The target was the cyanovirin-N domain-containing protein from Chaetomiaceae; the sequence shown may be one domain of it. Proteins of the cyanovirin-N family are best known for binding sugars.

Target sequence: MRFPFSLFVWVASIFATVAASSAFGNFSRSCTGVGLVRSFFLGATCCHPEDDGTYTESANELDLTMCIGLDQTSGRMRWEVYGKFSNYCTDCTIYTPTGKVEHLLTCSCEPLVGGRGPVRSTLNLDEGIANDWGILKCAGGIAASPRGGGD

The binder was a minibinder of 94 residues, built from helices joined by loops.

Starting design: MSRREERELLRKLYENRTKHRDIYEKFARLPDPKSLEELLEQLEETAELFEDPEDFFAFLQFVARGYSEKYSDLDPDEFYEELKEYFEEYLRRR

Computed backbone of the complex, before any changes:
């Protein structure tokens, strides 16, 4: 029934961080100031709760080349550990569709095969990037603090 | 590994990447290695950039997560242990 099934699924979900759990995804719900830094880094300030009920904010830069690559057949970006999409894509921007909270990455990407020109590709960053205790992460990537801009 | 231990590891890796961001970025721009031997050569060159061996081994833990499937039959933790053993010997000899 509901409790036995929910308990087993819950335990498995906690342990299986890759299976579309909160381990990778939904960072937009707890992060602000989202944008691209130096073309291929995701910059954002992310919150996490402390034990005393207060919230702490941490600034992040996540290298997206560590978890986004290009499908060489379609020319579309995809989640790929060490995918290095920067080798194929330029003119990248991040936007949030009206009325949504998600952040979408859109780039002009040119696959190495096929001889076609660039293809505009869009990837929903909330499908593969999580805020884990104030730190942005993806499969293959862990954020750093921002470069010391003026610091 | 408990949830608390996972968070401690995550923060350690975040701090290591923050401290050594230029090394991580340099490594990320290298050509994809064509073989395990070429990967090891790139890692040996990268090891020269770290002053503290513990920081290099934290970097190796990061690398193993991305390269284990491509260069081995091992899962990331097993691949890291193989790399660690290799580099403990490498650093001891130089």

The effects reported here, like the structures behind them, came from a structure prediction model rather than measurement, and may not reflect real binding.

The target site combined a greasy patch with a ring of charge. Ile135, Ile142, Ala143 and Ala144 of the target formed much of the patch, with Trp133 beside it. Asp63, Lys84 and Arg147 lay around it. In the starting design, the binder's first helix covered most of this surface. Its Leu10 and Leu13 met Ile142, and its Tyr14 packed against Ile135, Ala143 and Ala144. Its Arg17 paired with the target's Asp63, while Asp22 and Glu25 paired with Arg147. Farther along, the binder's Asp32 paired with Lys84, and Phe62 and Tyr67 on the third helix reached Met66 and Tyr82. This design was the first baseline.

## Leu13Phe

Binding to the target under Leu13Phe was predicted to be severely impaired. Leu13 sat mid-way along the binder's first helix, where it packed against the target's Ile142. With phenylalanine there, the model could not settle on a trustworthy placement of the binder, so no new contacts can be described. The larger, rigid ring may have been too bulky for a space that leucine filled. The baseline was unchanged.

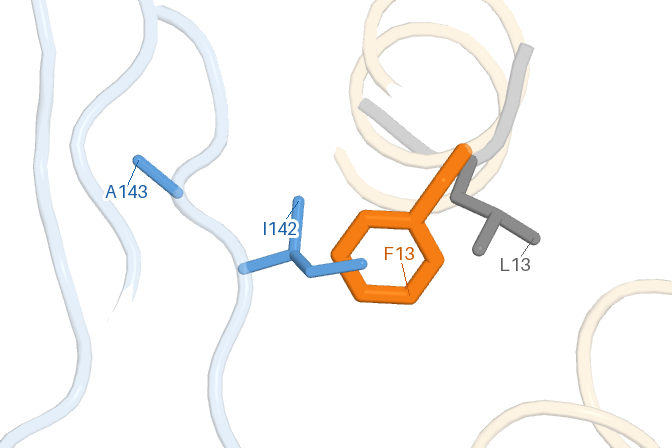
Leu13Phe, with the old side chain in gray, the new one in orange and the target's Ile142 and Ala143 in blue. Here and below, any dashes link polar atoms that lie close in one sampled model; some don't hold up in repeat predictions, and the text doesn't count them.

## Asp32Lys

The Asp32Lys variant showed much better predicted binding. Position 32 lay in the loop after the first helix, where the aspartate had formed a salt bridge with the target's Lys84. The new lysine paired with Glu80 instead and packed against Gly83 and Lys84. The binder also shifted: Arg29 now packed on Thr65 and Leu36 on Leu7, while Tyr14 lost its hydrogen bond to the backbone of Ala59. Because the target offers both charges here, either side chain could find a partner, so the new pairing alone does not explain the size of the gain. This variant became the baseline.

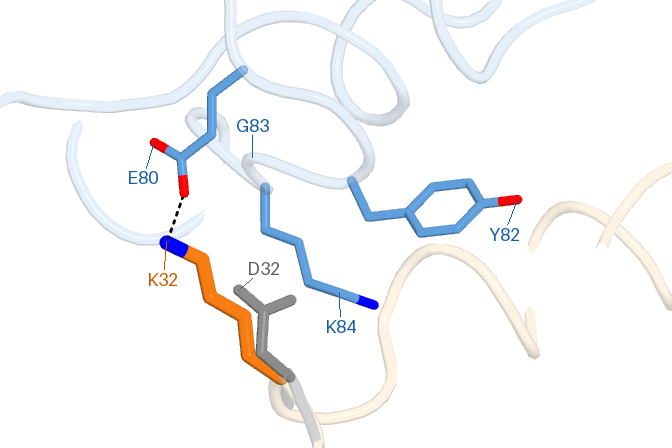
Asp32Lys beside the target's Glu80, Tyr82, Gly83 and Lys84.

## Asp75Thr

Honestly, the Asp75Thr mutant looked like a step backward in the predictions. Asp75, in the loop before the fourth helix, had only grazed the target's Trp10, and threonine made no lasting contact. The visible losses lay elsewhere: Arg29 left Thr65, and Leu36 left Leu7 and Val11. Tyr14 regained its bond to the backbone of Ala59, evidently without compensating. The contacts do not show how so remote a mutation caused these changes. The baseline was kept.

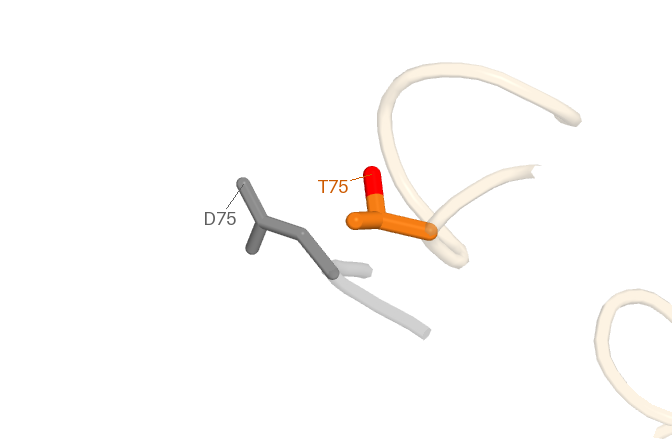
Asp75Thr, with no target residue close enough to be drawn.

## Gly66Tyr with Asp73Gly

The variant carrying Gly66Tyr and Asp73Gly was likely, by prediction, to bind the target less avidly than the baseline. Gly66, on the third helix, had lightly touched Val81, Tyr82 and Gly140 of the target. Tyrosine there packed on Phe24, Lys137 and Ile142, yet the whole binder moved. Arg21 lost its hydrogen bond to Ser145, and Arg29 its packing on Thr65. At position 73, in the following loop, slight contact with Ser13 gave way to slight contact with Trp10. The bulky tyrosine may have pushed the binder out of place, though the two mutations were not separated. The baseline stood.

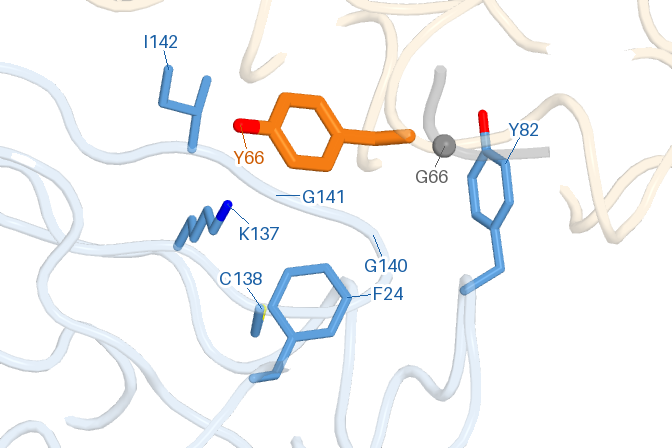
Gly66Tyr among the target's Phe24, Tyr82, Lys137, Cys138, Gly140, Gly141 and Ile142.

## Glu78Ala with Phe79Gln

Summary line: Glu78Ala with Phe79Gln, and predicted binding to the target. Direction: downward. Both residues sat on the fourth helix. Glu78 had packed on the target's Trp10, and alanine lost that contact. Phe79 had covered Leu7, Trp10 and Ile14, whereas glutamine kept only Trp10. Leu83 moved onto Trp10, but Arg21 lost its bond to Ser145. A polar side chain probably suited this greasy spot less well than an aromatic one, although the share of each mutation is unknown. The baseline did not change.

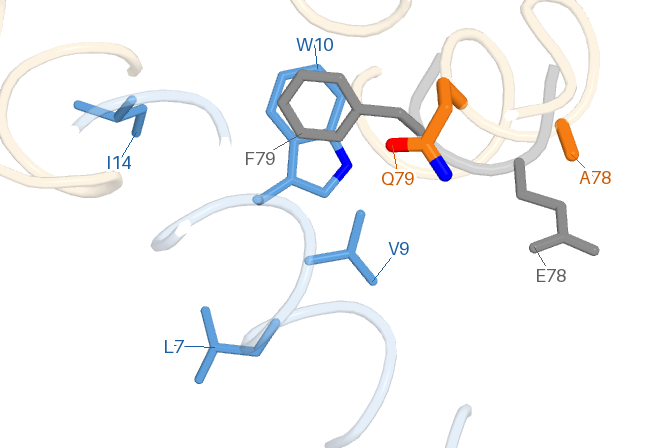
Phe79Gln and Glu78Ala near the target's Leu7, Val9, Trp10 and Ile14.

## Arg7Lys with Arg17Ile

Evaluated: Arg7Lys with Arg17Ile. This binder was predicted to bind more strongly than the baseline. Both positions faced the target from the first helix. Arg7 had paired with Asp51 and packed on Trp133; lysine kept only the packing. Arg17 had paired with Asp63 while lying against Ile142 and Ala144; isoleucine gave up the charge pairing but held both greasy contacts. Leu10 and Glu6 now packed on Trp133, and Leu13 on Ile142. Arg21 lost its bond to Ser145. A greasy side chain at 17 plausibly matched its surroundings better, but the pair was tested only together. The double variant became the baseline.

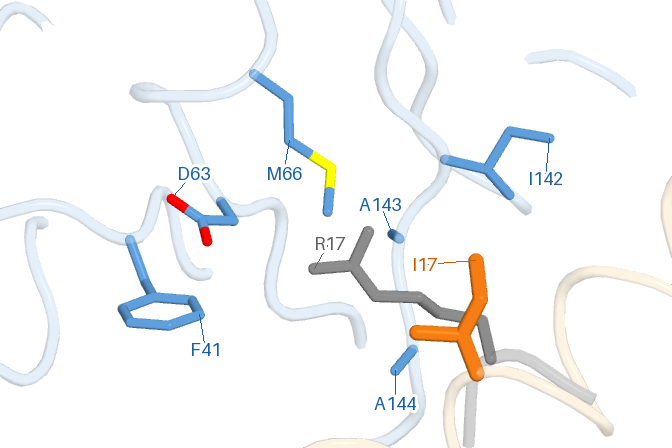
Arg17Ile against the target's Phe41, Asp63, Met66, Ile142, Ala143 and Ala144.

## Glu25Phe with Glu82Gly

Binding to the target under Glu25Phe with Glu82Gly was predicted to be severely impaired. Glu25, near the end of the first helix, had packed on the target's Phe41 and formed a salt bridge with Arg147. Phenylalanine kept the first contact and lost the second. Position 82, on the fourth helix, had no steady contact before or after. Arg21 swung toward Glu61, which brought it near the like-charged Arg38, and Leu10 came off Trp133. The lost charge pairing probably contributed, though glycine's share cannot be told apart. The baseline was retained.

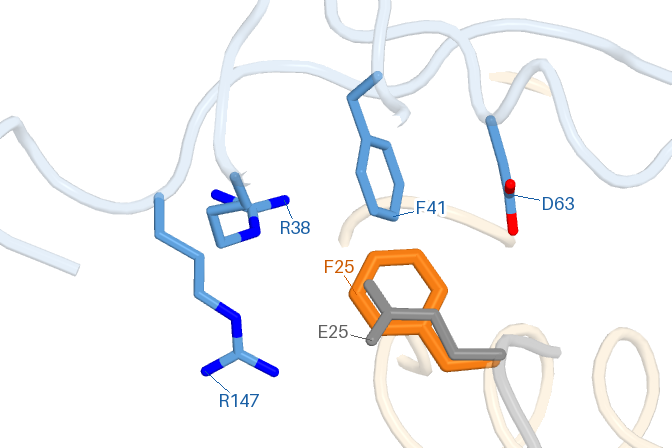
Glu25Phe near the target's Arg38, Phe41, Asp63 and Arg147.

## Lys32Asp

The Lys32Asp variant showed better predicted binding. This reversed the earlier mutation in the loop after the first helix, now with Lys7 and Ile17 in place. Lysine had paired with the target's Glu80; aspartate returned to Lys84, despite lying near the like-charged Glu80. Glu69 gained packing on Phe24 and Ala139, and Leu36 on Phe3, while Ala28 lost its backbone hydrogen bond to Lys84. The preferred charge at 32 had thus flipped between two backgrounds that differed only at positions 7 and 17. The contacts do not say why. Asp32 was carried forward in the new baseline.

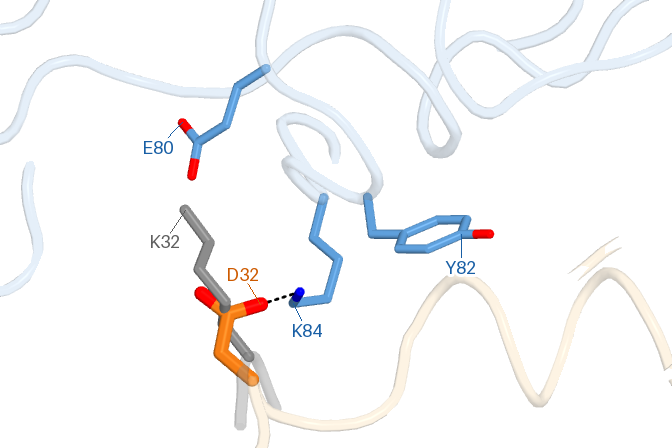
Lys32Asp between the target's Glu80, Tyr82 and Lys84.

## Lys70Met

Honestly, the Lys70Met mutant looked like a wash in the predictions. Lys70, at the end of the third helix, had packed on the target's Val81 and made a side-chain hydrogen bond to that residue's backbone. Methionine lost the bond but kept the packing, and Leu36 came away from Phe3. Methionine's greasy chain may have made up for the missing polar contact. With no clear gain, the baseline remained.

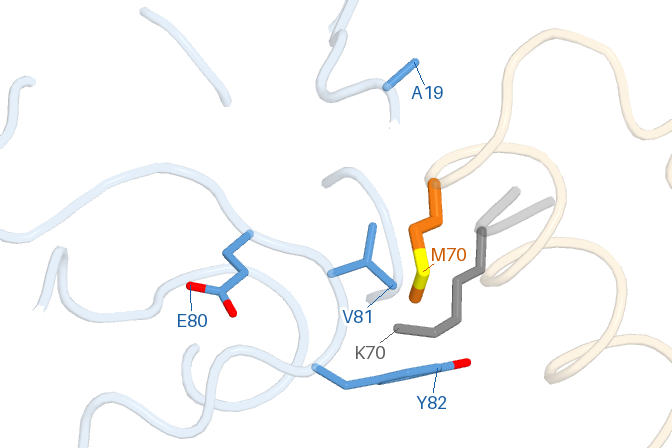
Lys70Met beside the target's Ala19, Glu80, Val81 and Tyr82.

## Asp22Gln with Glu82Met

The variant with Asp22Gln and Glu82Met was likely, by prediction, to bind the target less avidly than the baseline. Asp22, on the first helix, had formed a salt bridge with the target's Arg147; uncharged glutamine made no steady contact. Glu82, on the fourth helix, had merely brushed Pro4, and methionine lost even that. The binder shifted, Glu25 also lost its pairing with Arg147, and Arg21 turned toward Glu61. Removing a negative charge beside Arg147 is a likely part of the cause, but the mutations came as a pair. The baseline was untouched.

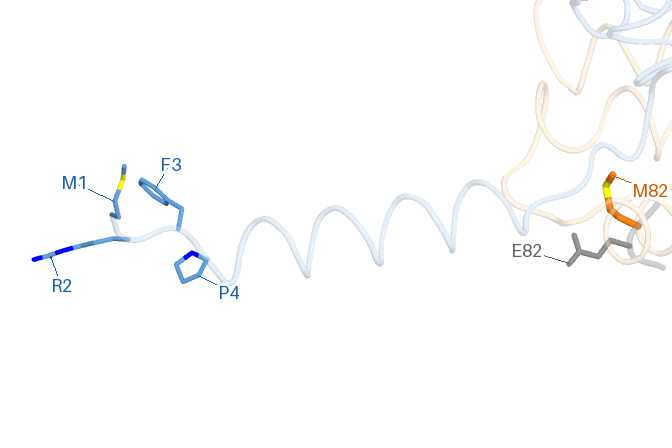
Glu82Met near the target's Met1, Arg2, Phe3 and Pro4.

## Arg21Tyr

Summary line: Arg21Tyr and predicted binding to the target. Direction: none. Arg21, on the first helix, had bonded to the backbone of the target's Ser145 and packed on Arg147, despite their like charges. Tyrosine kept both the bond and the packing, adding contact with Ala144 and the backbone of Arg147. Elsewhere, Leu36 left Phe3 and Tyr71 left Thr17. Tyrosine, able to both pack and hydrogen-bond, was probably a fair substitute. The baseline continued.

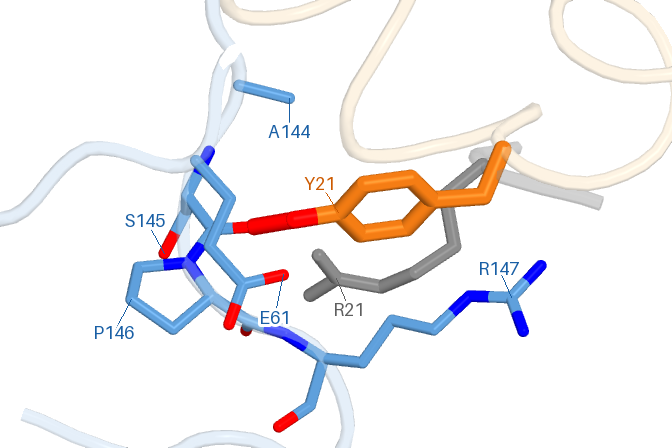
Arg21Tyr against the target's Glu61, Ala144, Ser145, Pro146 and Arg147.

## Leu36Phe with Tyr71His

Evaluated: Leu36Phe with Tyr71His. This binder was predicted to bind about as strongly as the baseline. Leu36, on the second helix, had packed on the target's Phe3, and phenylalanine did the same. Tyr71, in the loop after the third helix, had packed on Thr17; histidine only skimmed Trp10 and Ser13. Arg3 also left Trp133, and Phe27 left Tyr82. One greasy side chain replacing another at 36 fits the small effect, though opposing effects could have cancelled. The baseline was kept.

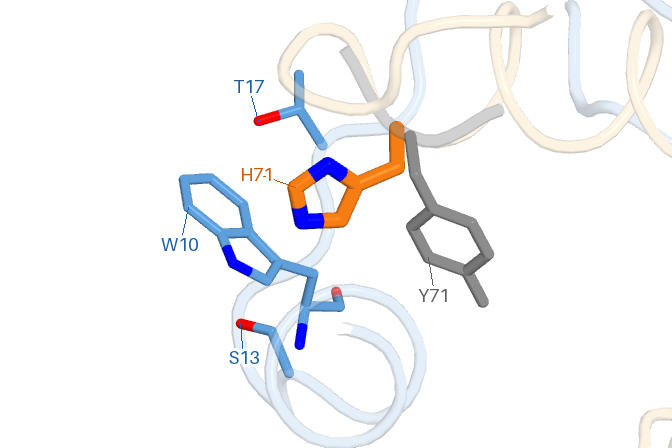
Tyr71His near the target's Trp10, Ser13 and Thr17.

## Glu82Tyr

Binding to the target under Glu82Tyr was predicted to be impaired. Here position 82, on the fourth helix, was tested alone. Glutamate's light touch on the target's Pro4 disappeared, and tyrosine found no steady partner. The binder shifted, taking Leu36 off Phe3 and Glu69 off Phe24 and Ala139. New contacts, including a salt bridge from Lys7 to Glu50, did not offset this. Tyrosine's bulk may have disturbed the fit. The baseline held.

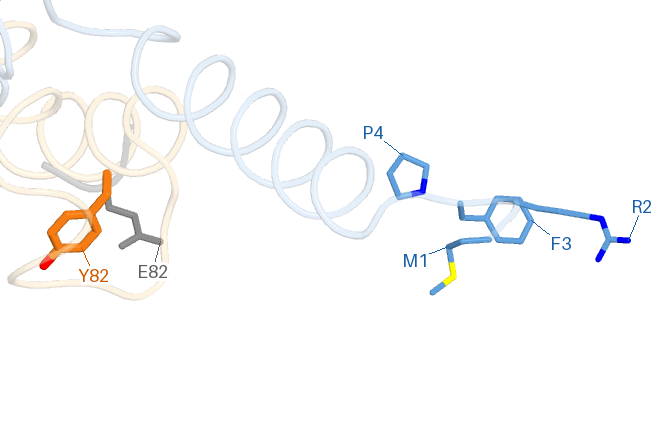
Glu82Tyr near the target's Met1, Arg2, Phe3 and Pro4.

## Leu13Gln with Arg29His

The variant with Leu13Gln and Arg29His showed much poorer predicted binding. Both positions lay on the first helix. Glutamine still touched the target's Ile142, but put a polar group where leucine had been. Arg29 had paired with Asp63 and engaged Thr65; histidine packed on Phe40 and Thr65 and hydrogen-bonded to Asp63 and Ser86. The binder shifted, Ile17 left Ala144, and Asp32 lost its pairing with Lys84. Polarity at 13 is a plausible cause, but the loss cannot be divided between the mutations. The baseline was preserved.

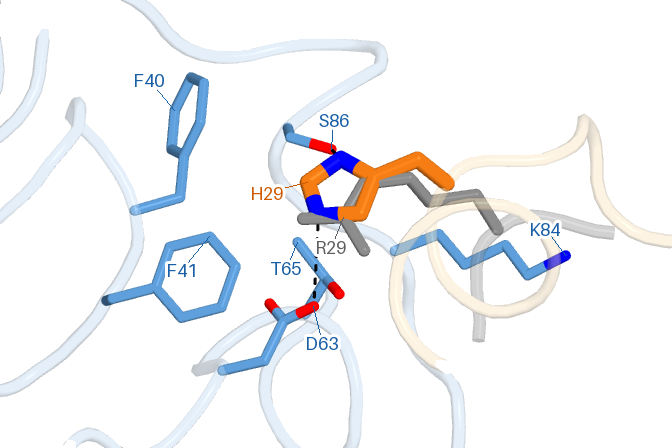
Arg29His among the target's Phe40, Phe41, Asp63, Thr65, Lys84 and Ser86.

## Glu82Asp

Honestly, the Glu82Asp mutant looked like a wash in the predictions. The shorter acid on the fourth helix replaced a light touch on the target's Pro4 with a hydrogen bond to Ser6 and packing on Ser6 and Leu7. These additions brought no clear predicted benefit, perhaps because the charge was unchanged and the site lay at the interface's edge. The baseline stayed in place.

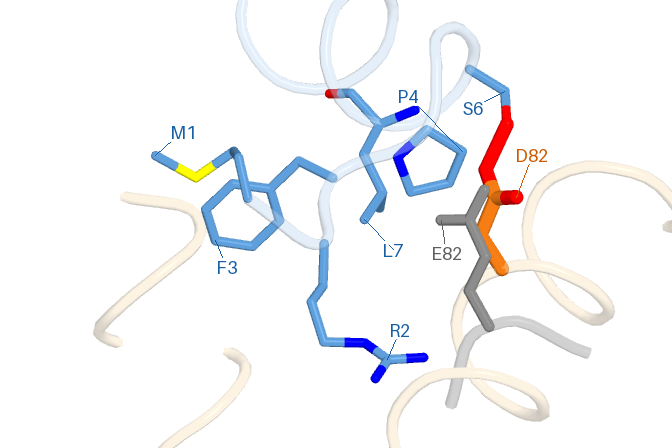
Glu82Asp near the target's Met1, Arg2, Phe3, Pro4, Ser6 and Leu7.

## Asp32Trp with Glu69Trp

The variant with Asp32Trp and Glu69Trp was likely, by prediction, to bind the target far less avidly than the baseline. In the loop at 32, tryptophan packed on Val81, Tyr82 and Gly83 but lost the salt bridge with Lys84. On the third helix, Glu69 had packed on Phe24 and Ala139 and bonded to the backbone of Gly140; its tryptophan only grazed Val81. Arg3, Phe27 and Leu36 lost contacts too. Two large, uncharged side chains probably fitted poorly where acids had served, but neither was isolated. The baseline was not replaced.

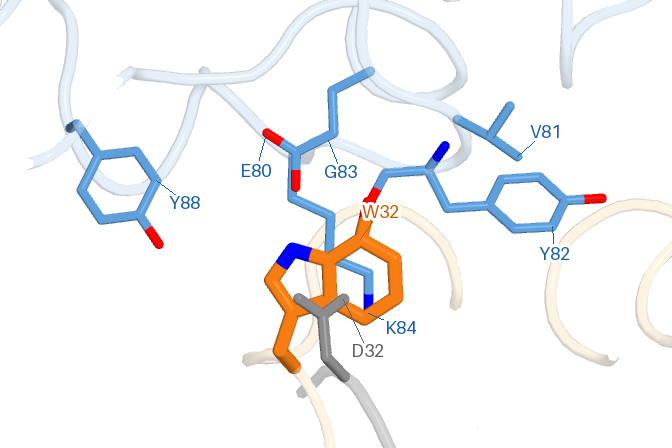
Asp32Trp against the target's Glu80, Val81, Tyr82, Gly83, Lys84 and Tyr88.

## Val63Ala

Summary line: Val63Ala and predicted binding to the target. Direction: steeply downward. Val63, on the third helix, had only lightly touched the target's Tyr82, and alanine did likewise. Yet the binder shifted: Arg29 left Thr65, and Glu69 left Phe24 and Ala139. The direct contact does not explain so large a loss; the smaller side chain may have weakened packing within the binder itself. The baseline was unchanged.

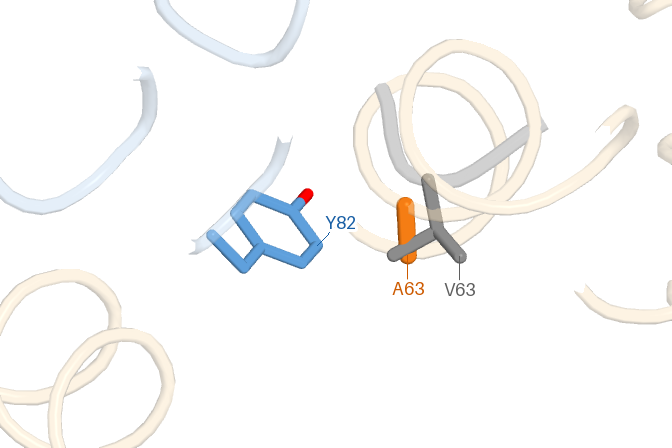
Val63Ala beside the target's Tyr82.

## Best design

The best design was the baseline set by Lys32Asp. It differed from the starting design only by Arg7Lys and Arg17Ile, and was predicted to bind far better.

Best design: MSRREEKELLRKLYENITKHRDIYEKFARLPDPKSLEELLEQLEETAELFEDPEDFFAFLQFVARGYSEKYSDLDPDEFYEELKEYFEEYLRRR

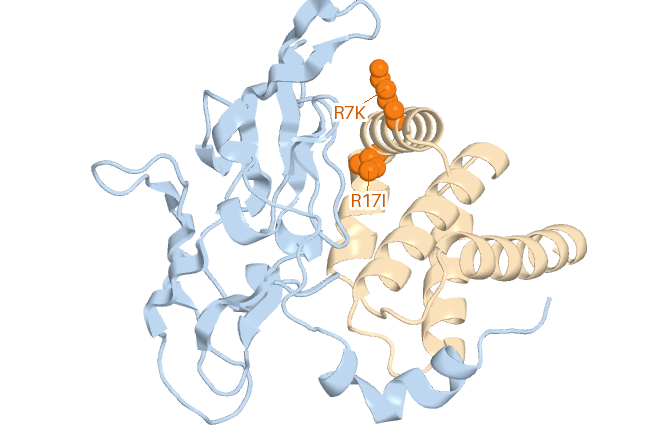
The whole complex, with the target in pale blue, the binder in pale orange and the side chains changed from the start as orange spheres.

## What the target favors

The predictions favor a first helix with a greasy face against Trp133, Ile135, Ile142 and Ala144 of the target. Leu10, Leu13 and Ile17 supply it, with Tyr14 adding both packing and hydrogen bonds. Position 13 appears strict: phenylalanine alone was costly, and so was glutamine in a pair.

Around that patch, charge should match charge. Asp22 and Glu25 suit Arg147, and Arg29 suits Asp63, though replacements at all three were tested only in pairs. At 32, either charge can find a partner; aspartate is preferred beside Lys7 and Ile17, and tryptophan is a doubtful choice.

Glu69 and Phe79 are worth keeping, with the same caution about paired mutations. Val63 deserves protection despite its slight contact, as does Asp75. Position 82 accepts either acid but not tyrosine. There is more freedom at 21, where tyrosine served as well as arginine, and at 70, where methionine matched lysine. What to avoid, above all, is added bulk that shifts the binder, or a new contact bought at the expense of the first helix's fit.